# Variants of a minibinder against putative pre-16S rRNA nuclease

The target is a putative pre-16S rRNA nuclease.

Target sequence: MRAGVRIGIDPGDARIGVARSDPSGFLATPVETVRRGKGDLARIGRILAAEEDEGATVLEVVVGLPRSLSGREGPAAAKVREFAGRLAARVAPVPVRLVDERMTTVSAEAMLRDQGRTGGKRRAVVDQAAAVLILQHALDTERATGAAPGEIVEET

Starting binder sequence: MTLEELREKYDVESVIVIEEDEDGEYYAIIIARDKDGRYHLFIFSAPKDSDDIEILANPLLRR

A model of the two together, with the target as the first chain:
């Protein structure tokens, strides 16, 4: 396992879930939910800066890439790739990686239980949980393979 | 179940609490380790005046 804090991102259309790891890459934990729109990338940049202000090295940012069960990419993946390119430019020189997200999401189960009738805070909790699961999967993949997970994102 | 019952079964590693929504409920994410060393993620809601929690999701986070 490479040393450094990872930041995990679940880039939804309305909200962005954010998670972090410990410096040893053992466990993903929730950070916050960022509203999509003006200033969203700047807020993510401040989250990274806060980690560094507390003495951590931010190793990389991990972004979940939605794929079908067959591994194919669709319109959702194209939106994520566009977002990731902009994020990579914002957080440079911290690298951004895309990691495969094919598991059934806790977000879907939680949203169904609540019927989506109330509580932007309820949705925020669900989005952060999704980011935790994405990041934990990336950590486990690196631990199992000895290699950095997913693919590097080019700046746009 | 109650939050105390959860804490009896699990060693709590991380908690993030969201302020109550318009209905006076708290929402939280808990990451907790069981006796076998496996990590669980709990998403739950609770009324502010009750010890009972409603688990909305409980995936296994890490073996």
């Amino acid at each position: 396992m490479r040393a450094g804090v990872r930041i995990g991102i679940d880039p939804g259309d309305a909200r962005i879930g954010v998670a972090r790891s410990d410096p040893s890459g053992f466990l993903a934990t929730p950070v916050e939910t960022v509203r999509r729109g003006k200033g969203d990338l700047a807020r993510i940049g401040r989250i990274l800066a806060a980690e560094e202000d507390e003495g951590a090295t931010v190793l990389e940012v991990v972004v979940g890439l939605p794929r079908s069960l067959s591994g194919r990419e669709g319109p959702a993946a194209a939106k994520v790739r566009e977002f990731a390119g902009r994020l990579a430019a914002r957080v440079a020189p911290v690298p951004v990686r895309l990691v495969d997200e094919r598991m059934t999401t806790v977000s879907a189960e939680a949203m169904l239980r609540d019927q989506g009738r109330t509580g932007g805070k309820r949705r925020a909790v669900v989005d952060q949980a999704a980011a935790v699961l994405i990041l934990q999967h990336a950590l486990d993949t690196e631990r199992a393979t000895g290699a950095a997970p997913g693919e590097i994102v080019e700046e746009t | 179940m109650t939050l105390e019952e959860l804490r009896e079964k699990y060693d709590v590693e991380s908690v993030i609490v969201i302020e109550e929504d318009e209905d006076g409920e708290y929402y939280a994410i808990i990451i907790a380790r069981d006796k076998d060393g496996r990590y669980h993620l709990f998403i739950f809601s609770a009324p502010k005046d009750s010890d009972d929690i409603e688990i909305l999701a409980n995936p296994l986070l890490r073996r």

All structures and effects on binding here are computed predictions, not measurements.

## Trial 1: E19Q+Y27D+I55Y

E19Q+Y27D+I55Y greatly reduces predicted binding relative to the starting binder, the first parent sequence. Binder Y27 normally hydrogen-bonds to target R122 and rests against V125, binder I55 makes a backbone hydrogen bond to target R113, and binder E19 grazes target K121. The variant has no reliable placement. Losing the aromatic ring may matter, but that change is not isolated.

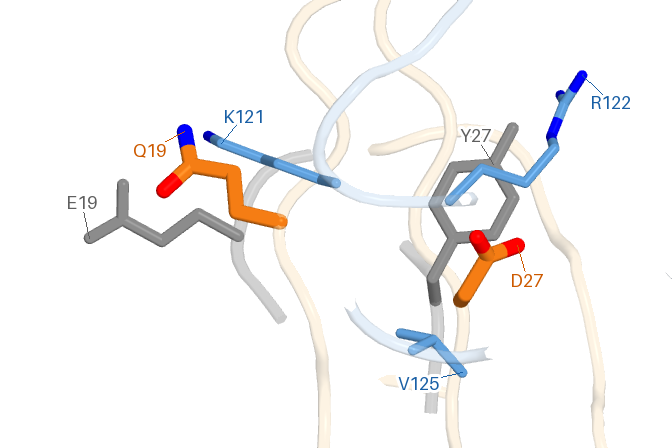
Y27D and E19Q overlaid on the parent pose, with old side chains gray, new ones orange, and target K121, R122 and V125 blue. Dashes in these pictures mark polar contacts in a single prediction; the text follows the consensus of the predictions, so the two can differ.

## Trial 2: E13Y+E22Q+L56D

With E13Y+E22Q+L56D, the design is far less likely to bind, by the model, and its position is uncertain. Binder E13 and E22 have little or no target contact, whereas L56 lies against target R113 and hydrogen-bonds to it through the backbone. A short, charged aspartate may substitute poorly for that leucine.

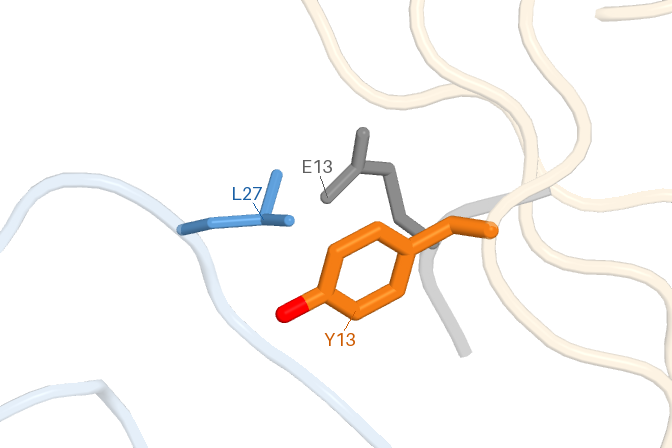
E13Y overlaid on the parent pose beside target L27.

## Trial 3: I18M+E20R+Y39M

Predicted affinity is much lower for I18M+E20R+Y39M, which yields no dependable complex. In the parent sequence, I18 meets target K121 and V125, and Y39 meets target F26 and L27. Flexible methionines may fit these surfaces less well, while arginine adds positive charge near target K121.

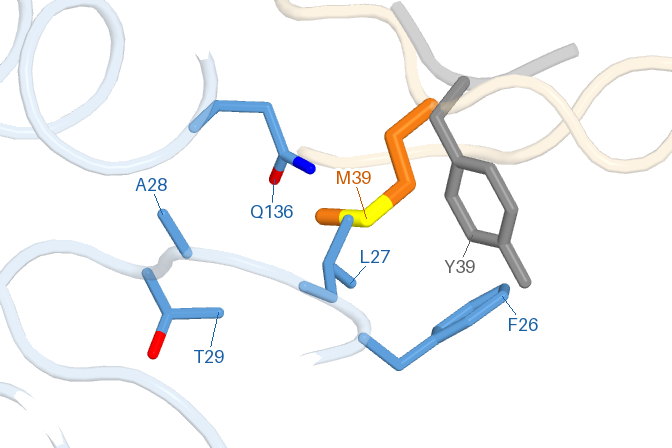
Y39M overlaid on the parent pose near target F26 and L27.

## Trial 4: E19Q+E20D+L41R

E19Q+E20D+L41R makes a much poorer predicted binder, with no settled position. Both binder glutamates only brush target K121, but binder L41 sits against A129 and V132 on a target helix. Placing a charge on this nonpolar patch is a plausible cause.

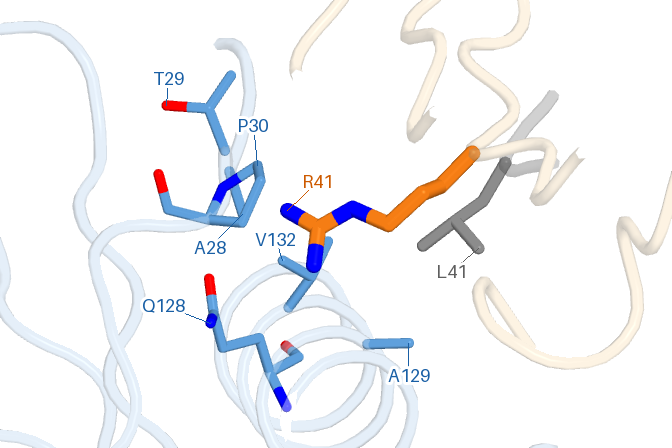
L41R overlaid on the parent pose near target A129 and V132.

## Trial 5: P59I

P59I alone is predicted to be very harmful. The proline, in the binder's fourth strand, touches target V106 and L133. Isoleucine is also nonpolar, yet the variant cannot be placed reliably, so the contacts do not explain the loss.

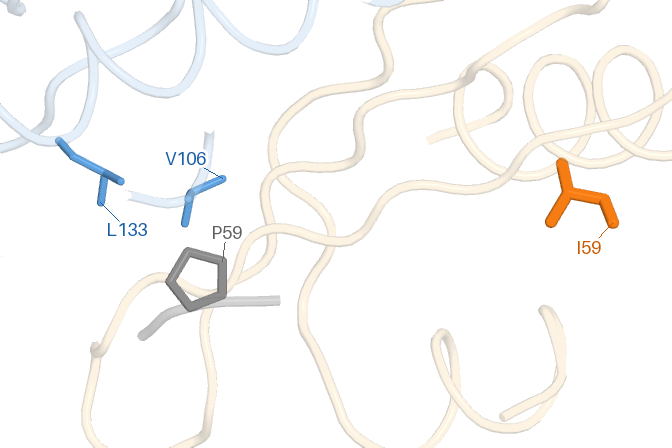
P59I overlaid on the parent pose beside target V106 and L133.

## Trial 6: E19Y

E19Y sharply lowers predicted affinity and leaves the binding mode unresolved. Binder E19, in the first strand, only skims target K121. Its negative charge may suit this basic stretch of the target, or tyrosine may be too bulky.

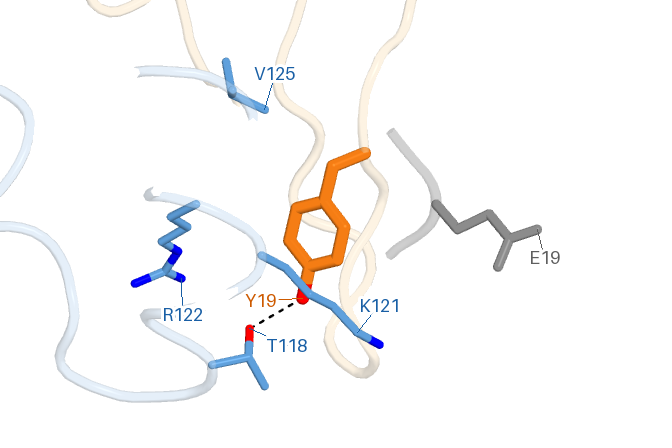
E19Y near target K121, R122 and V125.

## Trial 7: I43L+A57E+P59W

Predicted binding is essentially unchanged by I43L+A57E+P59W, and the parent sequence stays. Binder L43 keeps target V125 but loses A129, while binder W59 trades target V106 for A129 and retains L133. Binder E57 has no lasting contact, L41 gains target L133, and binder L56 loses its backbone hydrogen bond. These gains and losses may cancel.

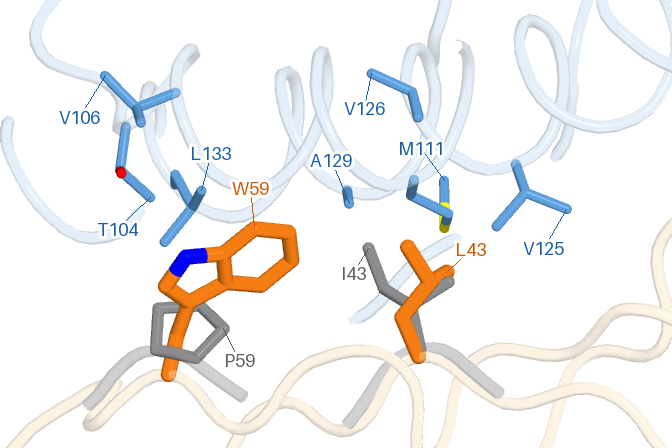
P59W and I43L near target V125, A129 and L133.

## Trial 8: E19T+Y39F+I43T

By the model, E19T+Y39F+I43T is much less likely to bind, and no convincing complex forms. Binder I43 covers target V125 and A129, a surface probably less suited to small, polar threonine. The binder also loses a charge near target K121 and a hydroxyl from the ring touching target F26 and L27, so the cause is uncertain.

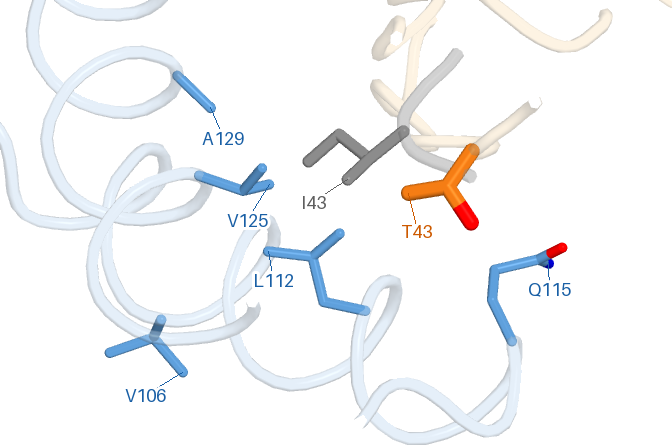
I43T near target L112, V125 and A129.

## Trial 9: I16H

I16H improves predicted binding and enters the parent sequence. This first-strand histidine leans on target P30 just as isoleucine does, while binder S14 loses contact with target T29. A flat, partly polar ring may suit the proline's surroundings better, although no added contact accounts for the gain.

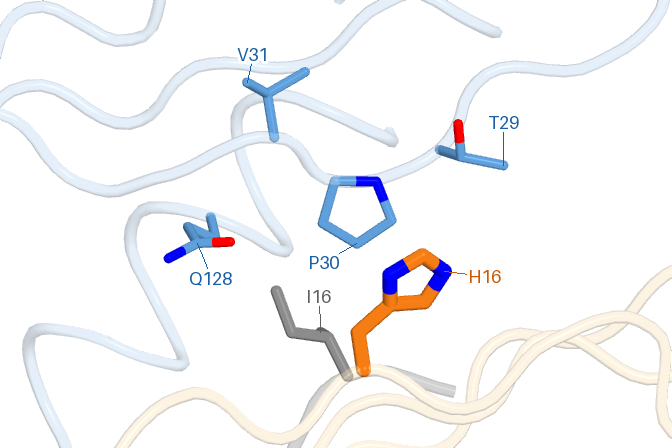
I16H near target T29, P30 and Q128.

## Trial 10: I31N

I31N gives a far poorer predicted binder that lacks a trustworthy placement. Binder I31, in the second strand, contacts target L27 and T29. Asparagine is similar in size but polar, which suggests that this site needs a hydrophobic surface.

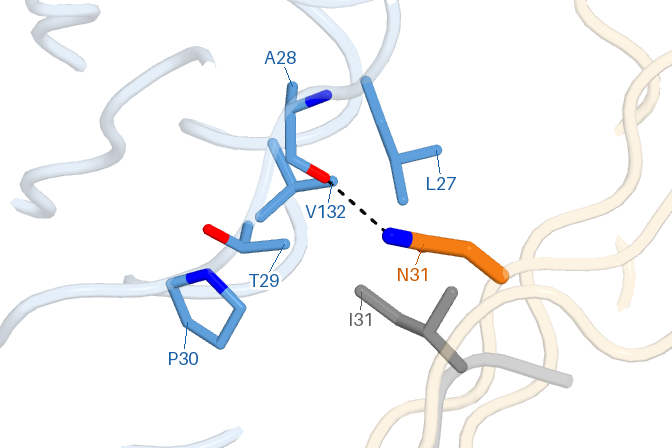
I31N near target L27, T29 and P30.

## Trial 11: E20W

E20W is predicted to be helpful and is carried forward. The glutamate grazes target K121, and the tryptophan has no consistent target contact. The benefit may be indirect: binder D21 gains a salt bridge to target R123, which binder E19 and Y27 now also touch. Meanwhile Y27 leaves target K121 and R122, and binder E13 leaves target L27.

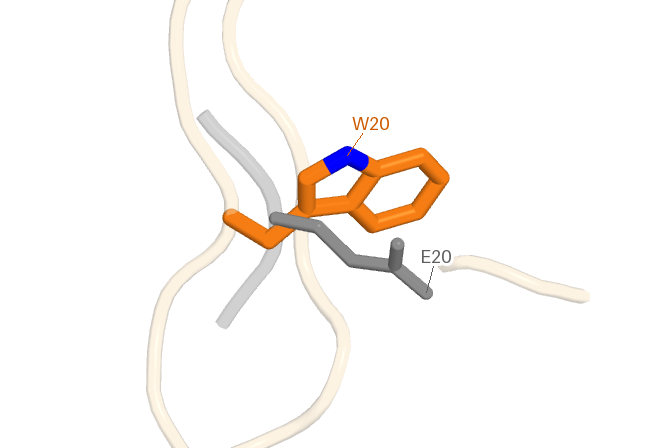
E20W, with no target residue close enough to be drawn.

## Trial 12: I29V+Y39F+S45E

Predicted binding falls steeply with I29V+Y39F+S45E, leaving no reliable pose. Binder I29 nestles among target P30, V125, Q128 and A129, where the smaller valine could leave a gap. The other changes remove the hydroxyl of binder Y39 and replace S45, a hydrogen-bond partner of target R117. Any of them could contribute.

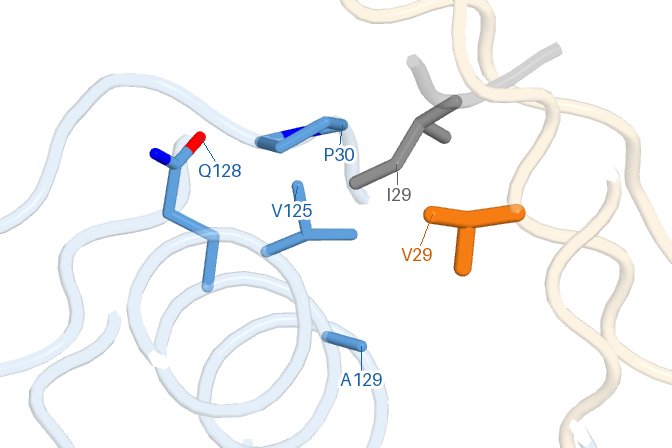
I29V among target P30, V125, Q128 and A129.

## Trial 13: P59I

On the updated parent sequence, P59I again gives much lower predicted affinity. Binder P59 now rests on target L133, while the variant's position is uncertain. Proline's restraint on the backbone may matter in this sequence context.

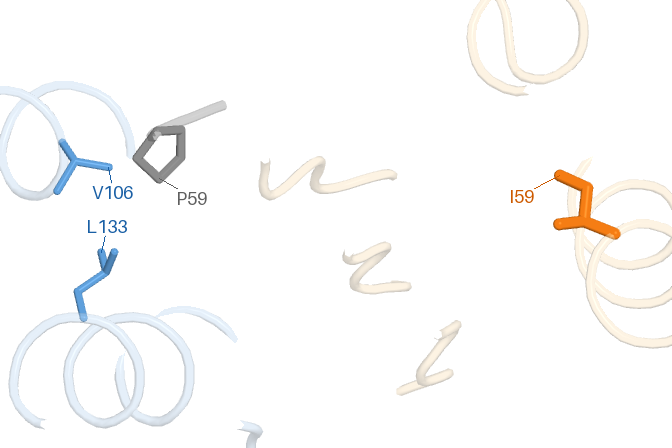
P59I overlaid on the parent pose near target V106 and L133.

## Trial 14: H16I+I55Y+L56F

H16I+I55Y+L56F is predicted to be highly harmful, with no well-defined complex. It removes the binder histidine from target P30 and enlarges two fourth-strand residues that lightly touch target R113. Undoing I16H probably contributes, though the new aromatic rings may also fit badly.

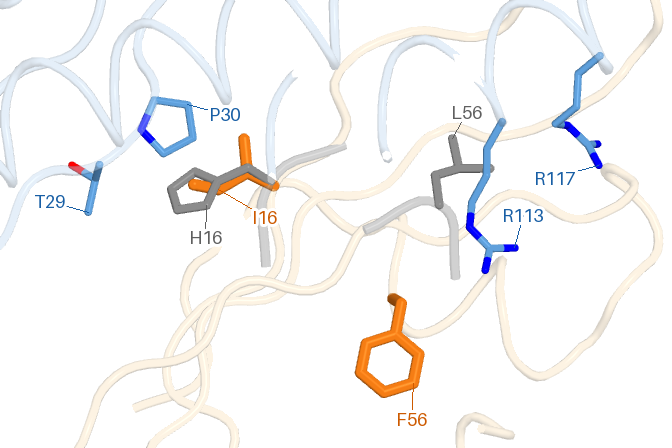
H16I and L56F overlaid on the parent pose near target P30, R113 and R117.

## Trial 15: A28G

A28G is predicted to be harmless but is not kept. Both alanine and glycine make only glancing contact with target V125, so the methyl group seems dispensable. The binder gives up contacts with target R123, perhaps offset by binder E19 reaching target K121 and R122, and binder E13 reaching target L27.

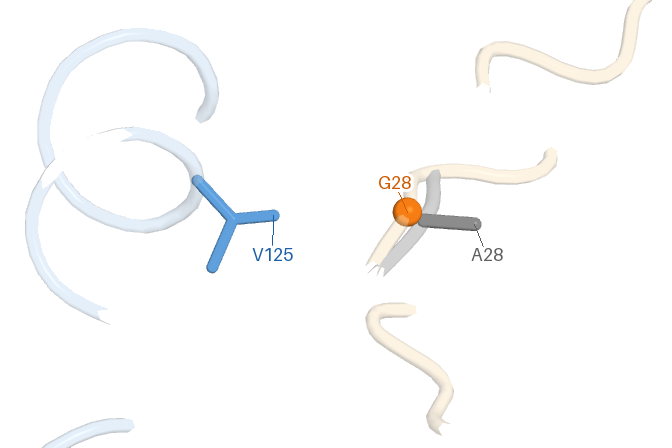
A28G beside target V125.

## Trial 16: V15I+K35S+P59I

V15I+K35S+P59I is a much poorer predicted binder. Positions 15 and 35 make no sustained target contact before or after, while binder I59 keeps target L133 and adds M111. The binder shifts, bringing its H16 to target V31 and losing contacts with target R123. New contacts evidently do not guarantee a better prediction.

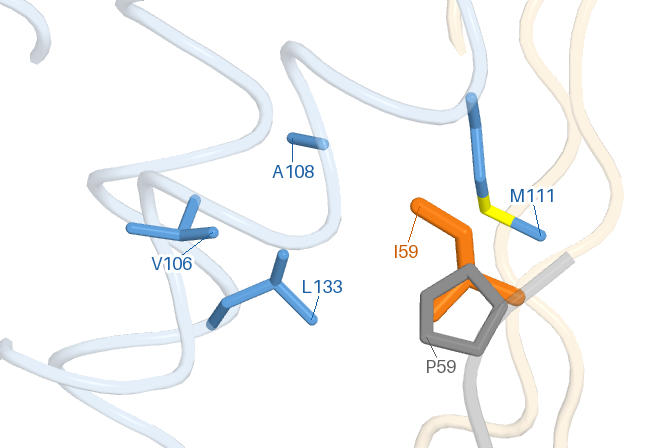
P59I near target M111 and L133.

## Trial 17: H16W+Y27E+L56D

With H16W+Y27E+L56D, predicted affinity is far lower and the placement is unreliable. Glutamate replaces the binder ring lying against target R123 and V125, tryptophan adds bulk at target P30, and aspartate replaces a leucine near target R113 and R117. Adding acids near arginines appears insufficient to offset the altered shapes.

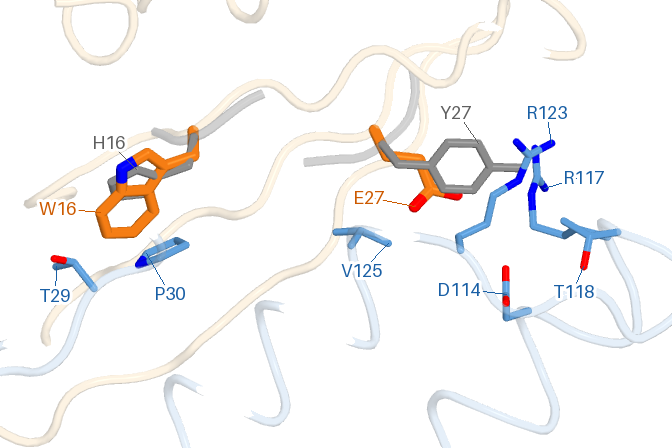
Y27E and H16W overlaid on the parent pose near target P30, R123 and V125.

## Trial 18: A28G+S45V+P59I

A28G+S45V+P59I raises predicted affinity, and all three changes join the parent sequence. Binder G28 still skims target V125, and binder V45 gives up serine's hydrogen bond to target R117. Binder I59 touches target A108 as well as L133. Binder I43 and L56 gain target L112, and L56 forms a backbone hydrogen bond to target Q115.

Closer nonpolar packing along this target helix may explain the gain. Alone, A28G is neutral and P59I harmful in the predictions, so the changes seem interdependent. S45V is not tested separately and cannot take sole credit.

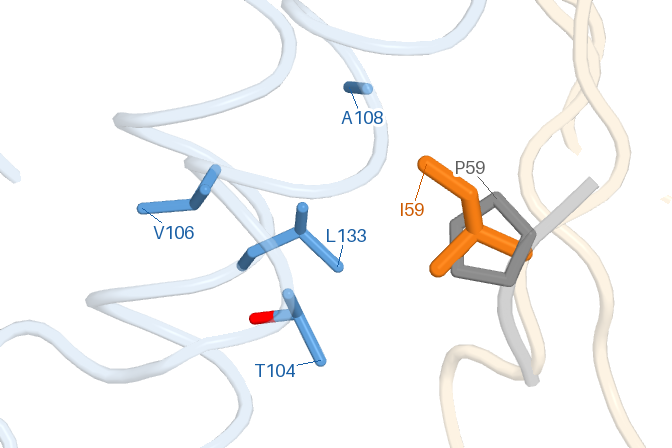
P59I near target A108 and L133.

## Trial 19: H16I

H16I greatly reduces predicted binding, so histidine stays. Isoleucine still contacts target P30, which binder I31 now also reaches. These contacts do not explain the loss, but the result agrees with trial 9.

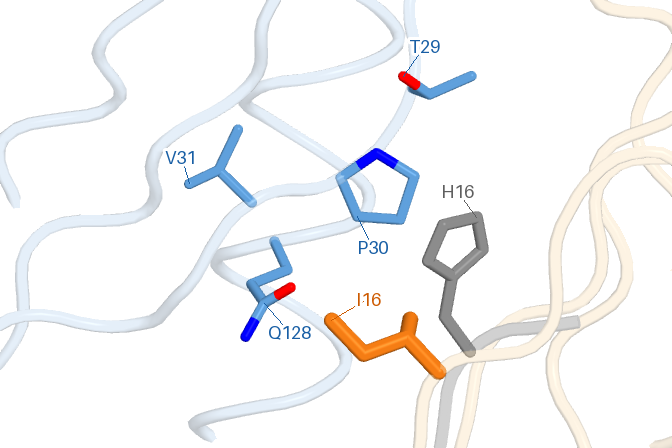
H16I near target T29, P30 and Q128.

## The best design

The best design comes from trial 18 and carries I16H+E20W+A28G+S45V+P59I. By the model, it is far more likely to bind than the start, and its interface is confidently predicted.

Final binder sequence: MTLEELREKYDVESVHVIEWDEDGEYYGIIIARDKDGRYHLFIFVAPKDSDDIEILANILLRR

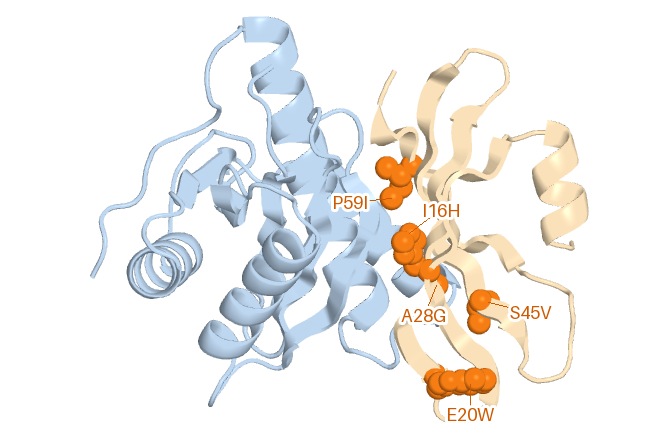
The final complex, with the target pale blue, the binder pale orange, and side chains that differ from the start as orange spheres.

## What this target wants from a binder

The predictions favor a hydrophobic sheet face, with binder I18, I29, L41 and I43 covering the target helix around V125, A129 and V132. Binder I31 and Y39 supply nonpolar and aromatic surfaces for the target's F26–L27 loop. Against target P30, histidine is preferred to isoleucine at binder position 16. Binder L56 and I59 extend the packing to target L112 and A108, although I59 is favored only alongside G28 and V45.

Around target R117 and R123, the favored binder combines aromatic Y27 with salt bridges from acidic D21, E25 and E54. Tryptophan is preferred at binder position 20, apparently indirectly.

The predictions argue against asparagine at binder position 31, tyrosine at 19, and P59I on its own. Less certainly, since the changes come in combinations, they also disfavor polar or charged side chains at 41 and 43, and acids at 27 and 56.